# Side-chain replacements in an antibody Fv against FliS

The binder covers a mostly helical surface of the bacterial flagellar protein FliS, where aromatic and aliphatic side chains lie among acidic and basic ones. Nothing here was measured: all structures and outcomes come from computational prediction.

FliS sequence: MNIAFARNEYTNTKTNSLSSKAENFEAISFALDQLLNSMQGLRETSDIEQKDSCFEKSLTSIYFLQKCLDFEAGGELAKNLFRVYEFSRQAVLDFVLREKGSENMDKSIEYVTLIKEGWTEIESSL

Starting Fv: VH: EVQLVESGGGLVKPGGSLKLSCAASGFESRAIIDSWVRQTPEKRLEWVAMIRVRTGKTYYPDSVKGRFTISRDNAKNTLYLQMSSLRSEDTAMYYCARGTDFDGIPYWGQGTLVTVSS VL: DIQMTQSPASQSASLGESVTITCLASQTVSMFVAWYQQKPGKSPQLLIYAADYLEDGVPSRFSGSGSGTKFSFKISSLQAEDFVSYYCQQTYDKPWTFGGGTKLEIK

A model of the two together, with the target as the first chain:
Amino acid sequence: MNIAFARNEYTNTKTNSLSSKAENFEAISFALDQLLNSMQGLRETSDIEQKDSCFEKSLTSIYFLQKCLDFEAGGELAKNLFRVYEFSRQAVLDFVLREKGSENMDKSIEYVTLIKEGWTEIESSL
Amino acid sequence: EVQLVESGGGLVKPGGSLKLSCAASGFESRAIIDSWVRQTPEKRLEWVAMIRVRTGKTYYPDSVKGRFTISRDNAKNTLYLQMSSLRSEDTAMYYCARGTDFDGIPYWGQGTLVTVSS
Amino acid sequence: DIQMTQSPASQSASLGESVTITCLASQTVSMFVAWYQQKPGKSPQLLIYAADYLEDGVPSRFSGSGSGTKFSFKISSLQAEDFVSYYCQQTYDKPWTFGGGTKLEIK
Repeated sequence: MNIAFARNEYTNTKTNSLSSKAENFEAISFALDQLLNSMQGLRETSDIEQKDSCFEKSLTSIYFLQKCLDFEAGGELAKNLFRVYEFSRQAVLDFVLREKGSENMDKSIEYVTLIKEGWTEIESSL
Repeated sequence: EVQLVESGGGLVKPGGSLKLSCAASGFESRAIIDSWVRQTPEKRLEWVAMIRVRTGKTYYPDSVKGRFTISRDNAKNTLYLQMSSLRSEDTAMYYCARGTDFDGIPYWGQGTLVTVSS
Repeated sequence: DIQMTQSPASQSASLGESVTITCLASQTVSMFVAWYQQKPGKSPQLLIYAADYLEDGVPSRFSGSGSGTKFSFKISSLQAEDFVSYYCQQTYDKPWTFGGGTKLEIK
């Protein structure tokens, strides 16, 4: 249910700027990819410099995705996406700064993957 | 056991300079954002400087830009605020703060008082 | 700069009552609003971040809500220690700006 919920919330949300719709879709797609790749990198690397890079990219991508939400157009759906990204942020902080396991980060990767799949579906229908 | 401890406050004349320090202890993880926040005698809170620890990038509001400089000694885990060309309106309690861009400020020091008067 | 207009500036209430404090942002701040409590002679203490997320260790009688430009902070079942000052802050865009504060006084 949580995975299906996250996917449905994203596919119904749109951001509004006529002159920047194509750029906005590409920027969001890039941010979703960067977030997924960096979270996977955090799990997989033991190199301190690469881990620091993945950590910063994760936080920067989450911040960008949360900042781009349009609460006037998206309403409750935009809030739900914000909460999924906040879950991702807390999972990354827990893993890197609080030395917790990767369970929540693995769940975050699943949720963000579903969001990306829904986003790709929207882009292809444009 | 996590602590931020400010020092260096005091009385200074207009046009003078002062350097504040903030020692961080009990943190096991790397800082992300360190900043200085001041509270005026009228109880208004004003953010006055920020530094991103990894990149060293700094940000200042227009009210202090060119007069205040934030810096870190990463080896000592110590944050600094160099203040120059001080004005009476800079009189405030100065707090050291640690957090991130977007989720508020979970860690505050106890503050150091700066008084600018003739 | 994003202005945060906090109201009321002061509020009287009795023990056990509920109060609501509001902040209006001059432009969208997404959900990037934090709420602080400040006791006399102490530094501010984070209570709420991201509009409605309770910081660890904060009693559940504190809550927040809102998104975009309109935000509310509520204290249910007021306790004696709650009659202090409260501030909102946006962390959406620099400079990070605070509301003017609300002093809560016992009636």

Numbering is sequential along each chain, with binder residues marked VH or VL. Each candidate is built on and compared with the working design, the best so far, initially the starting Fv.

1. With VL Tyr92→Trp, predicted affinity falls sharply. The CDR-L3 tyrosine lies against FliS Lys67 and hydrogen-bonds through its backbone to FliS Tyr63. The candidate has no reliable modelled pose, so its contacts cannot explain the loss.

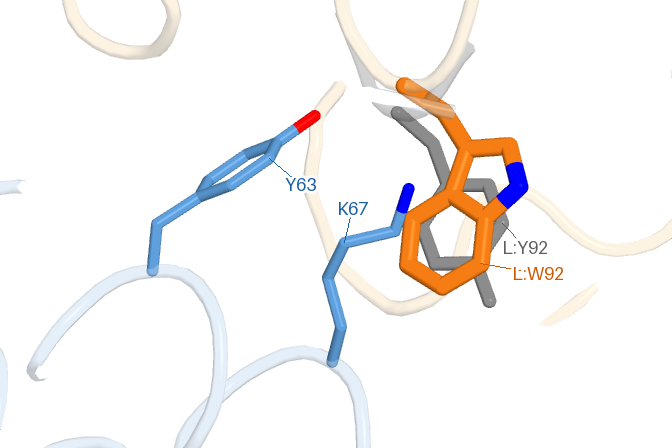
VL Tyr92→Trp near FliS Tyr63 and Lys67, with the old side chain gray, the new one orange and target residues blue. Here and below, any dashes link polar atoms that lie close in one sampled model; the description keeps to bonds found in a majority of the models.

2. VH Arg52→Lys leaves predicted affinity about level. The CDR-H2 arginine only grazes FliS Glu56, and lysine makes no persistent contact, so there is probably little to lose. A salt bridge appears elsewhere, between VL Asp93 and FliS Lys67, without evident benefit.

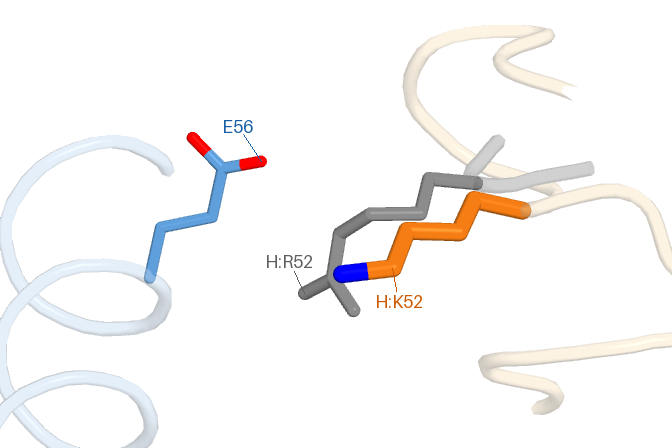
VH Arg52→Lys near FliS Glu56.

3. Combining VH Phe102→Ile, VL Ser30→Asp and VL Met31→Gln lowers predicted affinity. In CDR-H3, isoleucine retains the contact with FliS Tyr63 and adds Arg89. In CDR-L1, aspartate trades the serine's hydrogen bond to the FliS Gln66 backbone for contact with Phe71, while glutamine, like methionine, meets FliS Phe71 and Phe82. More polar groups against these rings may be unfavorable, though no replacement is isolated. Gains elsewhere, including a salt bridge from VH Arg30 to FliS Asp52, do not compensate.

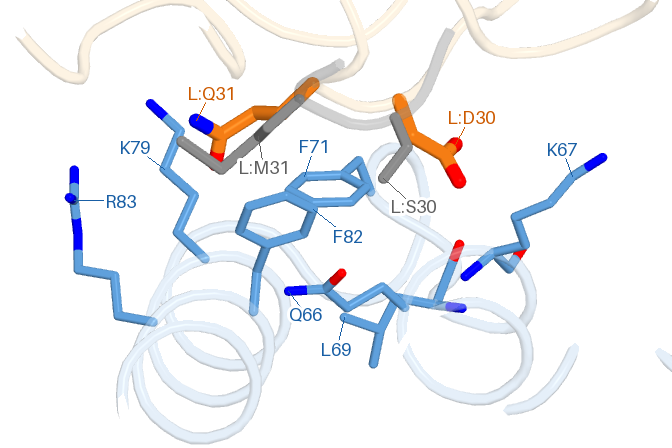
VL Met31→Gln and Ser30→Asp near FliS Gln66, Phe71 and Phe82.

4. VH Arg54→Ser, VL Phe32→His and VL Tyr53→Arg together bring a steep fall in predicted affinity. Originally, the CDR-H2 arginine pairs with FliS Glu56, the CDR-L1 phenylalanine nestles among FliS Tyr63, Gln66, Lys67 and Phe82, and the CDR-L2 tyrosine rests on FliS Glu86. No dependable pose emerges. A smaller, more polar histidine may fill the phenylalanine's site poorly, but any of the replacements could be responsible.

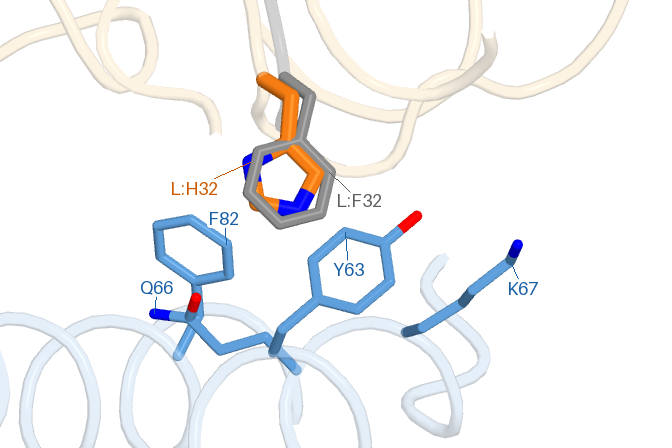
VL Phe32→His among FliS Tyr63, Gln66, Lys67 and Phe82.

5. For VL Ser30→Trp alone, predicted affinity falls far. Serine sits close enough to hydrogen-bond to the FliS Gln66 backbone, whereas the candidate cannot be placed with confidence. A bulky indole plausibly lacks room so near the target's main chain.

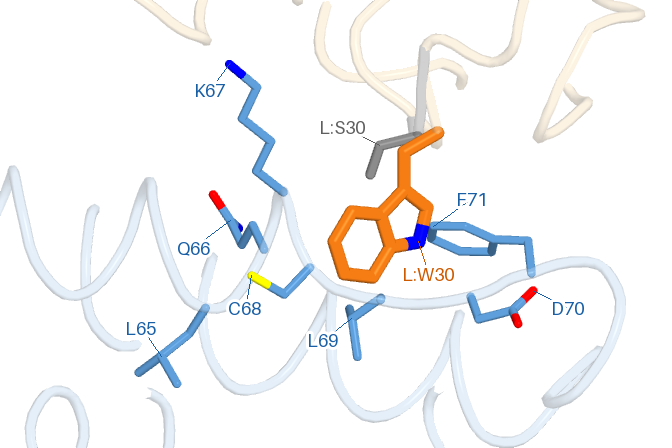
VL Ser30→Trp, overlaid on the earlier design's pose, near FliS Gln66, Lys67 and Phe71.

6. The next candidate carries VH Glu28→Tyr, VH Asp103→Val and VL Tyr49→Phe, and its predicted affinity drops heavily. The CDR-H1 glutamate has no lasting contact, and the framework tyrosine merely skims FliS Glu86, Arg89 and Gln90. The CDR-H3 aspartate forms a salt bridge with FliS Arg89, which valine cannot do. Losing this polar partner may matter, but the new pose is uncertain and the effects cannot be separated.

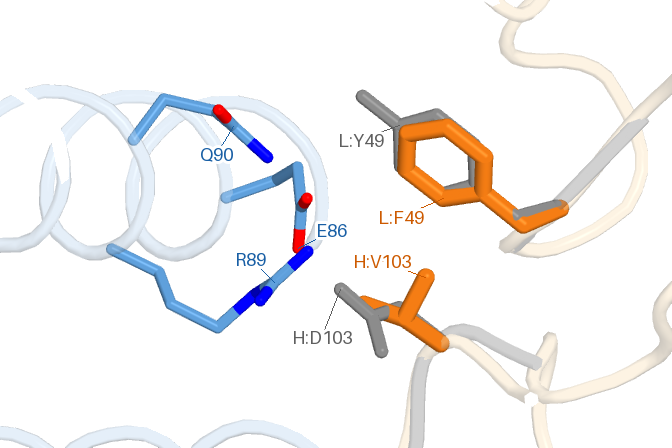
VH Asp103→Val and VL Tyr49→Phe, overlaid on the earlier design's pose, near FliS Glu86, Arg89 and Gln90.

7. Predicted affinity hardly moves with VH Ser29→Ile. The CDR-H1 serine just brushes FliS Leu97, and isoleucine makes no stable contact. The added hydrophobic surface apparently finds nothing to bury against.

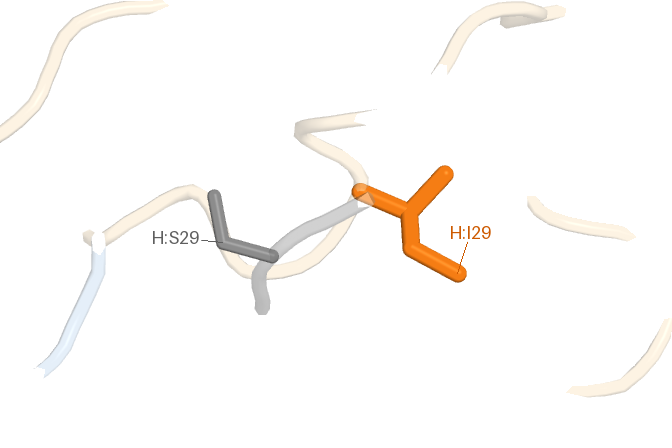
VH Ser29→Ile, with the old binder overlaid on the new pose and no FliS residue close enough to draw.

8. VH Arg30→Tyr has no clear effect on predicted affinity. The CDR-H1 arginine is in marginal contact with FliS Asp52 and Leu97. Tyrosine settles against Leu97, and VL Tyr92 gains a hydrogen bond to the FliS Lys67 backbone. Packing at this edge of the site seems to add little.

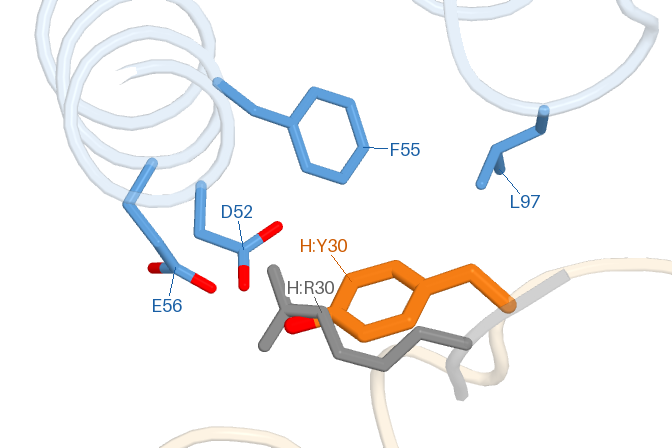
VH Arg30→Tyr near FliS Asp52, Phe55, Glu56 and Leu97.

9. After VH Arg54→His, predicted affinity is essentially unchanged. Histidine still lies against FliS Glu56 but lacks the arginine's salt bridge. That ion pair appears dispensable, perhaps because water competes for charges at the periphery.

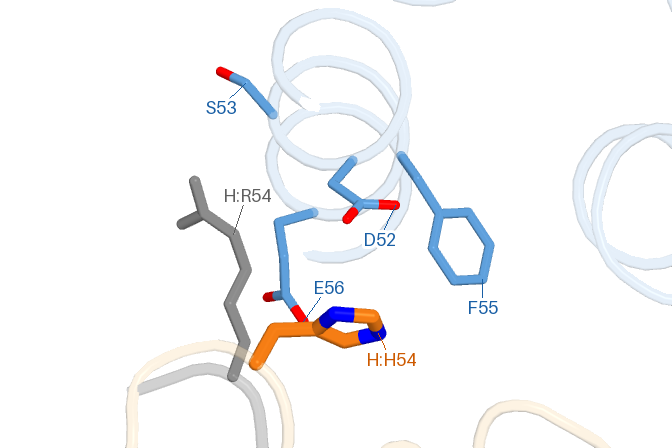
VH Arg54→His near FliS Asp52, Ser53, Phe55 and Glu56.

10. With VH Ser29→Phe, VH Ile32→Leu and VL Ser30→Arg, predicted affinity falls markedly. The original VH serine hardly engages FliS, the CDR-H1 isoleucine packs against FliS Phe55 and Leu97, and the VL serine bonds to the FliS Gln66 backbone. No trustworthy pose is obtained. Crowding at VL 30 would agree with candidate 5, although the VH replacements may also contribute.

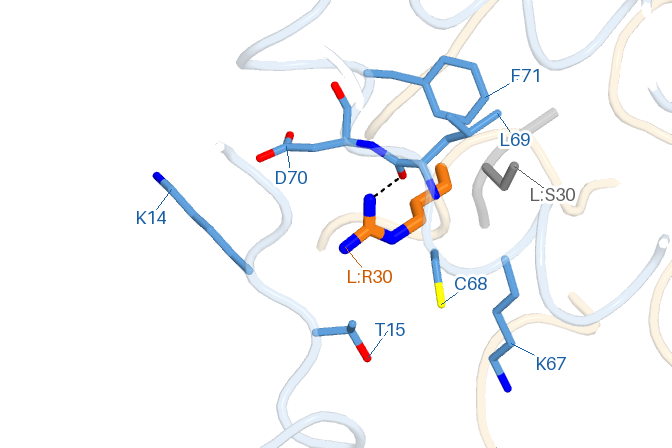
VL Ser30→Arg near FliS Lys67, Asp70 and Phe71.

11. VH Ile32→Arg, VL Tyr49→Gln and VL Tyr92→Leu jointly cause a large fall in predicted affinity. A charge replaces the isoleucine that meets hydrophobic FliS Phe55 and Leu97, a plausibly costly exchange. Aromatic rings also disappear near FliS Gln90 and against FliS Lys67. The candidate's pose is unresolved, and the cause remains open.

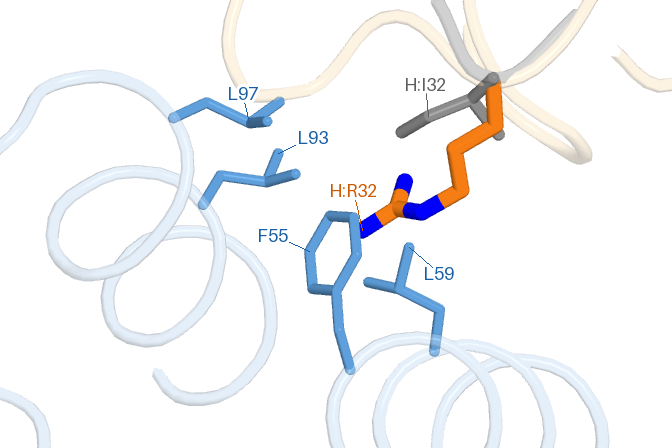
VH Ile32→Arg, overlaid on the earlier design's pose, near FliS Phe55, Leu59, Leu93 and Leu97.

12. VL Met31→Tyr sends predicted affinity down sharply. Tyrosine keeps the methionine's contacts with FliS Phe71 and Phe82 and also reaches Lys79. In addition, VL Ser30 meets FliS Phe71 and VL Asp93 pairs with FliS Lys67. These contacts do not explain the loss, though flexible, nonpolar methionine may simply fit the rings better.

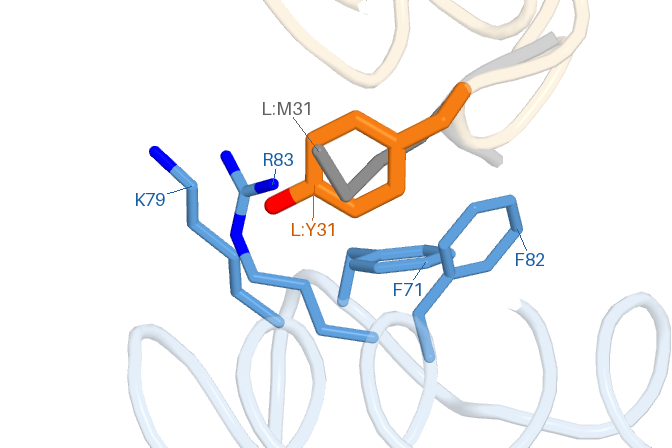
VL Met31→Tyr near FliS Phe71, Lys79, Phe82 and Arg83.

13. With VH Gly104→Glu, predicted affinity rises. The CDR-H3 glycine makes no persistent contact, whereas glutamate forms a salt bridge with FliS Arg89, already a partner of VH Asp103. The added charge pairing probably accounts for the gain. This candidate becomes the working design.

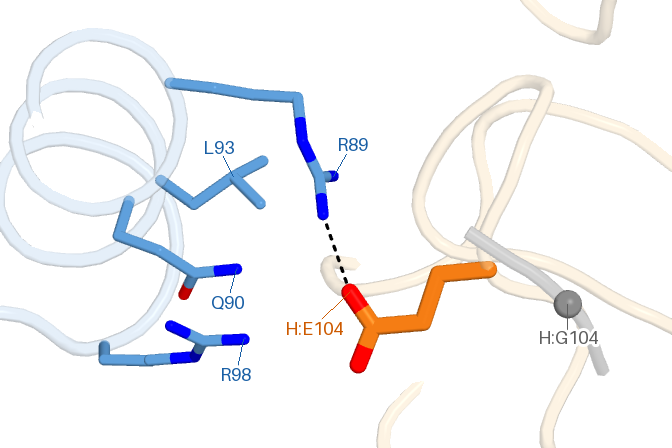
VH Gly104→Glu near FliS Arg89, Gln90, Leu93 and Arg98.

14. Together, VH Thr100→Arg, VH Asp103→Arg and VL Ser30→Gly raise predicted affinity. In CDR-H3, Thr100 only grazes FliS Leu93, whereas Arg100 packs against FliS Leu97, albeit near the like charge of FliS Arg98. VH Asp103 pairs with FliS Arg89 but sits close to acidic FliS Glu86. Arginine there instead forms a salt bridge with Glu86, hydrogen-bonds to FliS Gln66 and packs against FliS Tyr63 and Arg89. VH Glu104 may offset the repulsion from Arg89. VL Gly30 gives up the serine's hydrogen bond to FliS Gln66 and most of its contact with Phe71. The richer network at VH 103 is a plausible source of the gain, but is not isolated. All three replacements enter the working design.

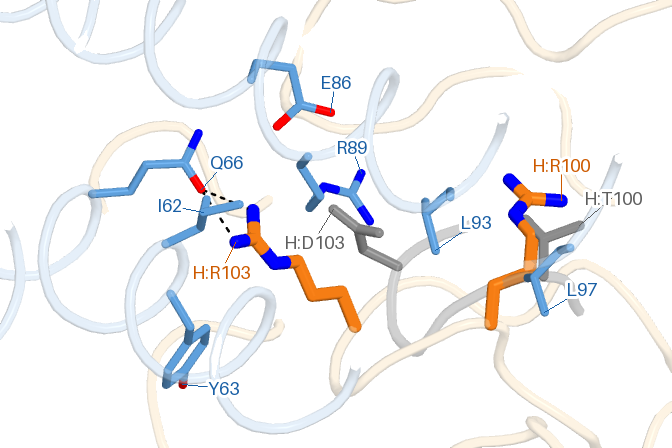
VH Asp103→Arg and Thr100→Arg near FliS Tyr63, Gln66, Glu86, Arg89 and Leu97.

15. VL Tyr92→Trp, applied to this working design, leaves predicted affinity much the same and is not retained. Both residues lie against FliS Lys67 and hydrogen-bond through their backbone to FliS Tyr63 and Lys67. The contrast with candidate 1 suggests that tolerance for tryptophan depends on the rest of the interface.

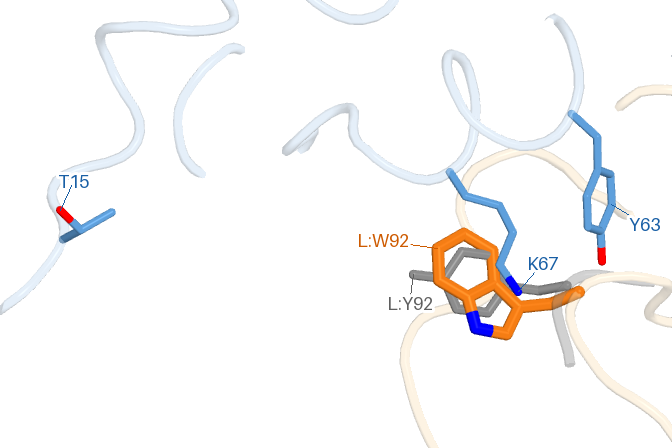
VL Tyr92→Trp near FliS Thr15, Tyr63 and Lys67.

Candidate 14 is the best design overall, carrying VH Thr100→Arg, Asp103→Arg and Gly104→Glu with VL Ser30→Gly. Its interface is confidently modelled, and its predicted affinity is far above that of the starting Fv.

Final Fv: VH: EVQLVESGGGLVKPGGSLKLSCAASGFESRAIIDSWVRQTPEKRLEWVAMIRVRTGKTYYPDSVKGRFTISRDNAKNTLYLQMSSLRSEDTAMYYCARGRDFREIPYWGQGTLVTVSS VL: DIQMTQSPASQSASLGESVTITCLASQTVGMFVAWYQQKPGKSPQLLIYAADYLEDGVPSRFSGSGSGTKFSFKISSLQAEDFVSYYCQQTYDKPWTFGGGTKLEIK

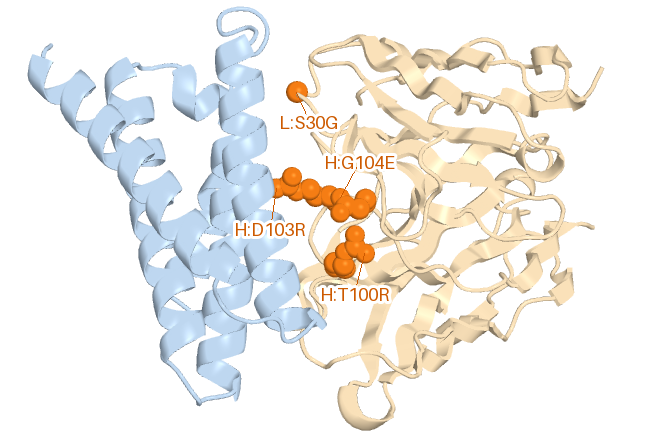
The final complex, with FliS pale blue, the Fv pale orange and side chains that differ from the start as orange spheres.

The predictions favor a CDR-H3 that complements the neighboring charges of FliS Glu86 and Arg89. Glutamate at VH 104 has the most direct support and shares Arg89 with VH Asp101. Arginines at VH 103, reaching FliS Glu86 and Gln66, and VH 100, against FliS Leu97, are favored as part of a combination.

The best model also keeps nonpolar side chains against the hydrophobic patches: VL Met31 on FliS Phe71 and Phe82, VL Phe32 between FliS Tyr63 and Phe82, and VH Ile32 and Phe102 around FliS Leu59. An aromatic residue at VL 92 covers FliS Lys67, and VL 30 appears to need a small one, serine or glycine. The replacements tried singly at VH 29, 30, 52 and 54 make little difference. The predictions argue against bulk at VL 30, tyrosine at VL 31 and, less certainly, polar or charged groups on the hydrophobic patches.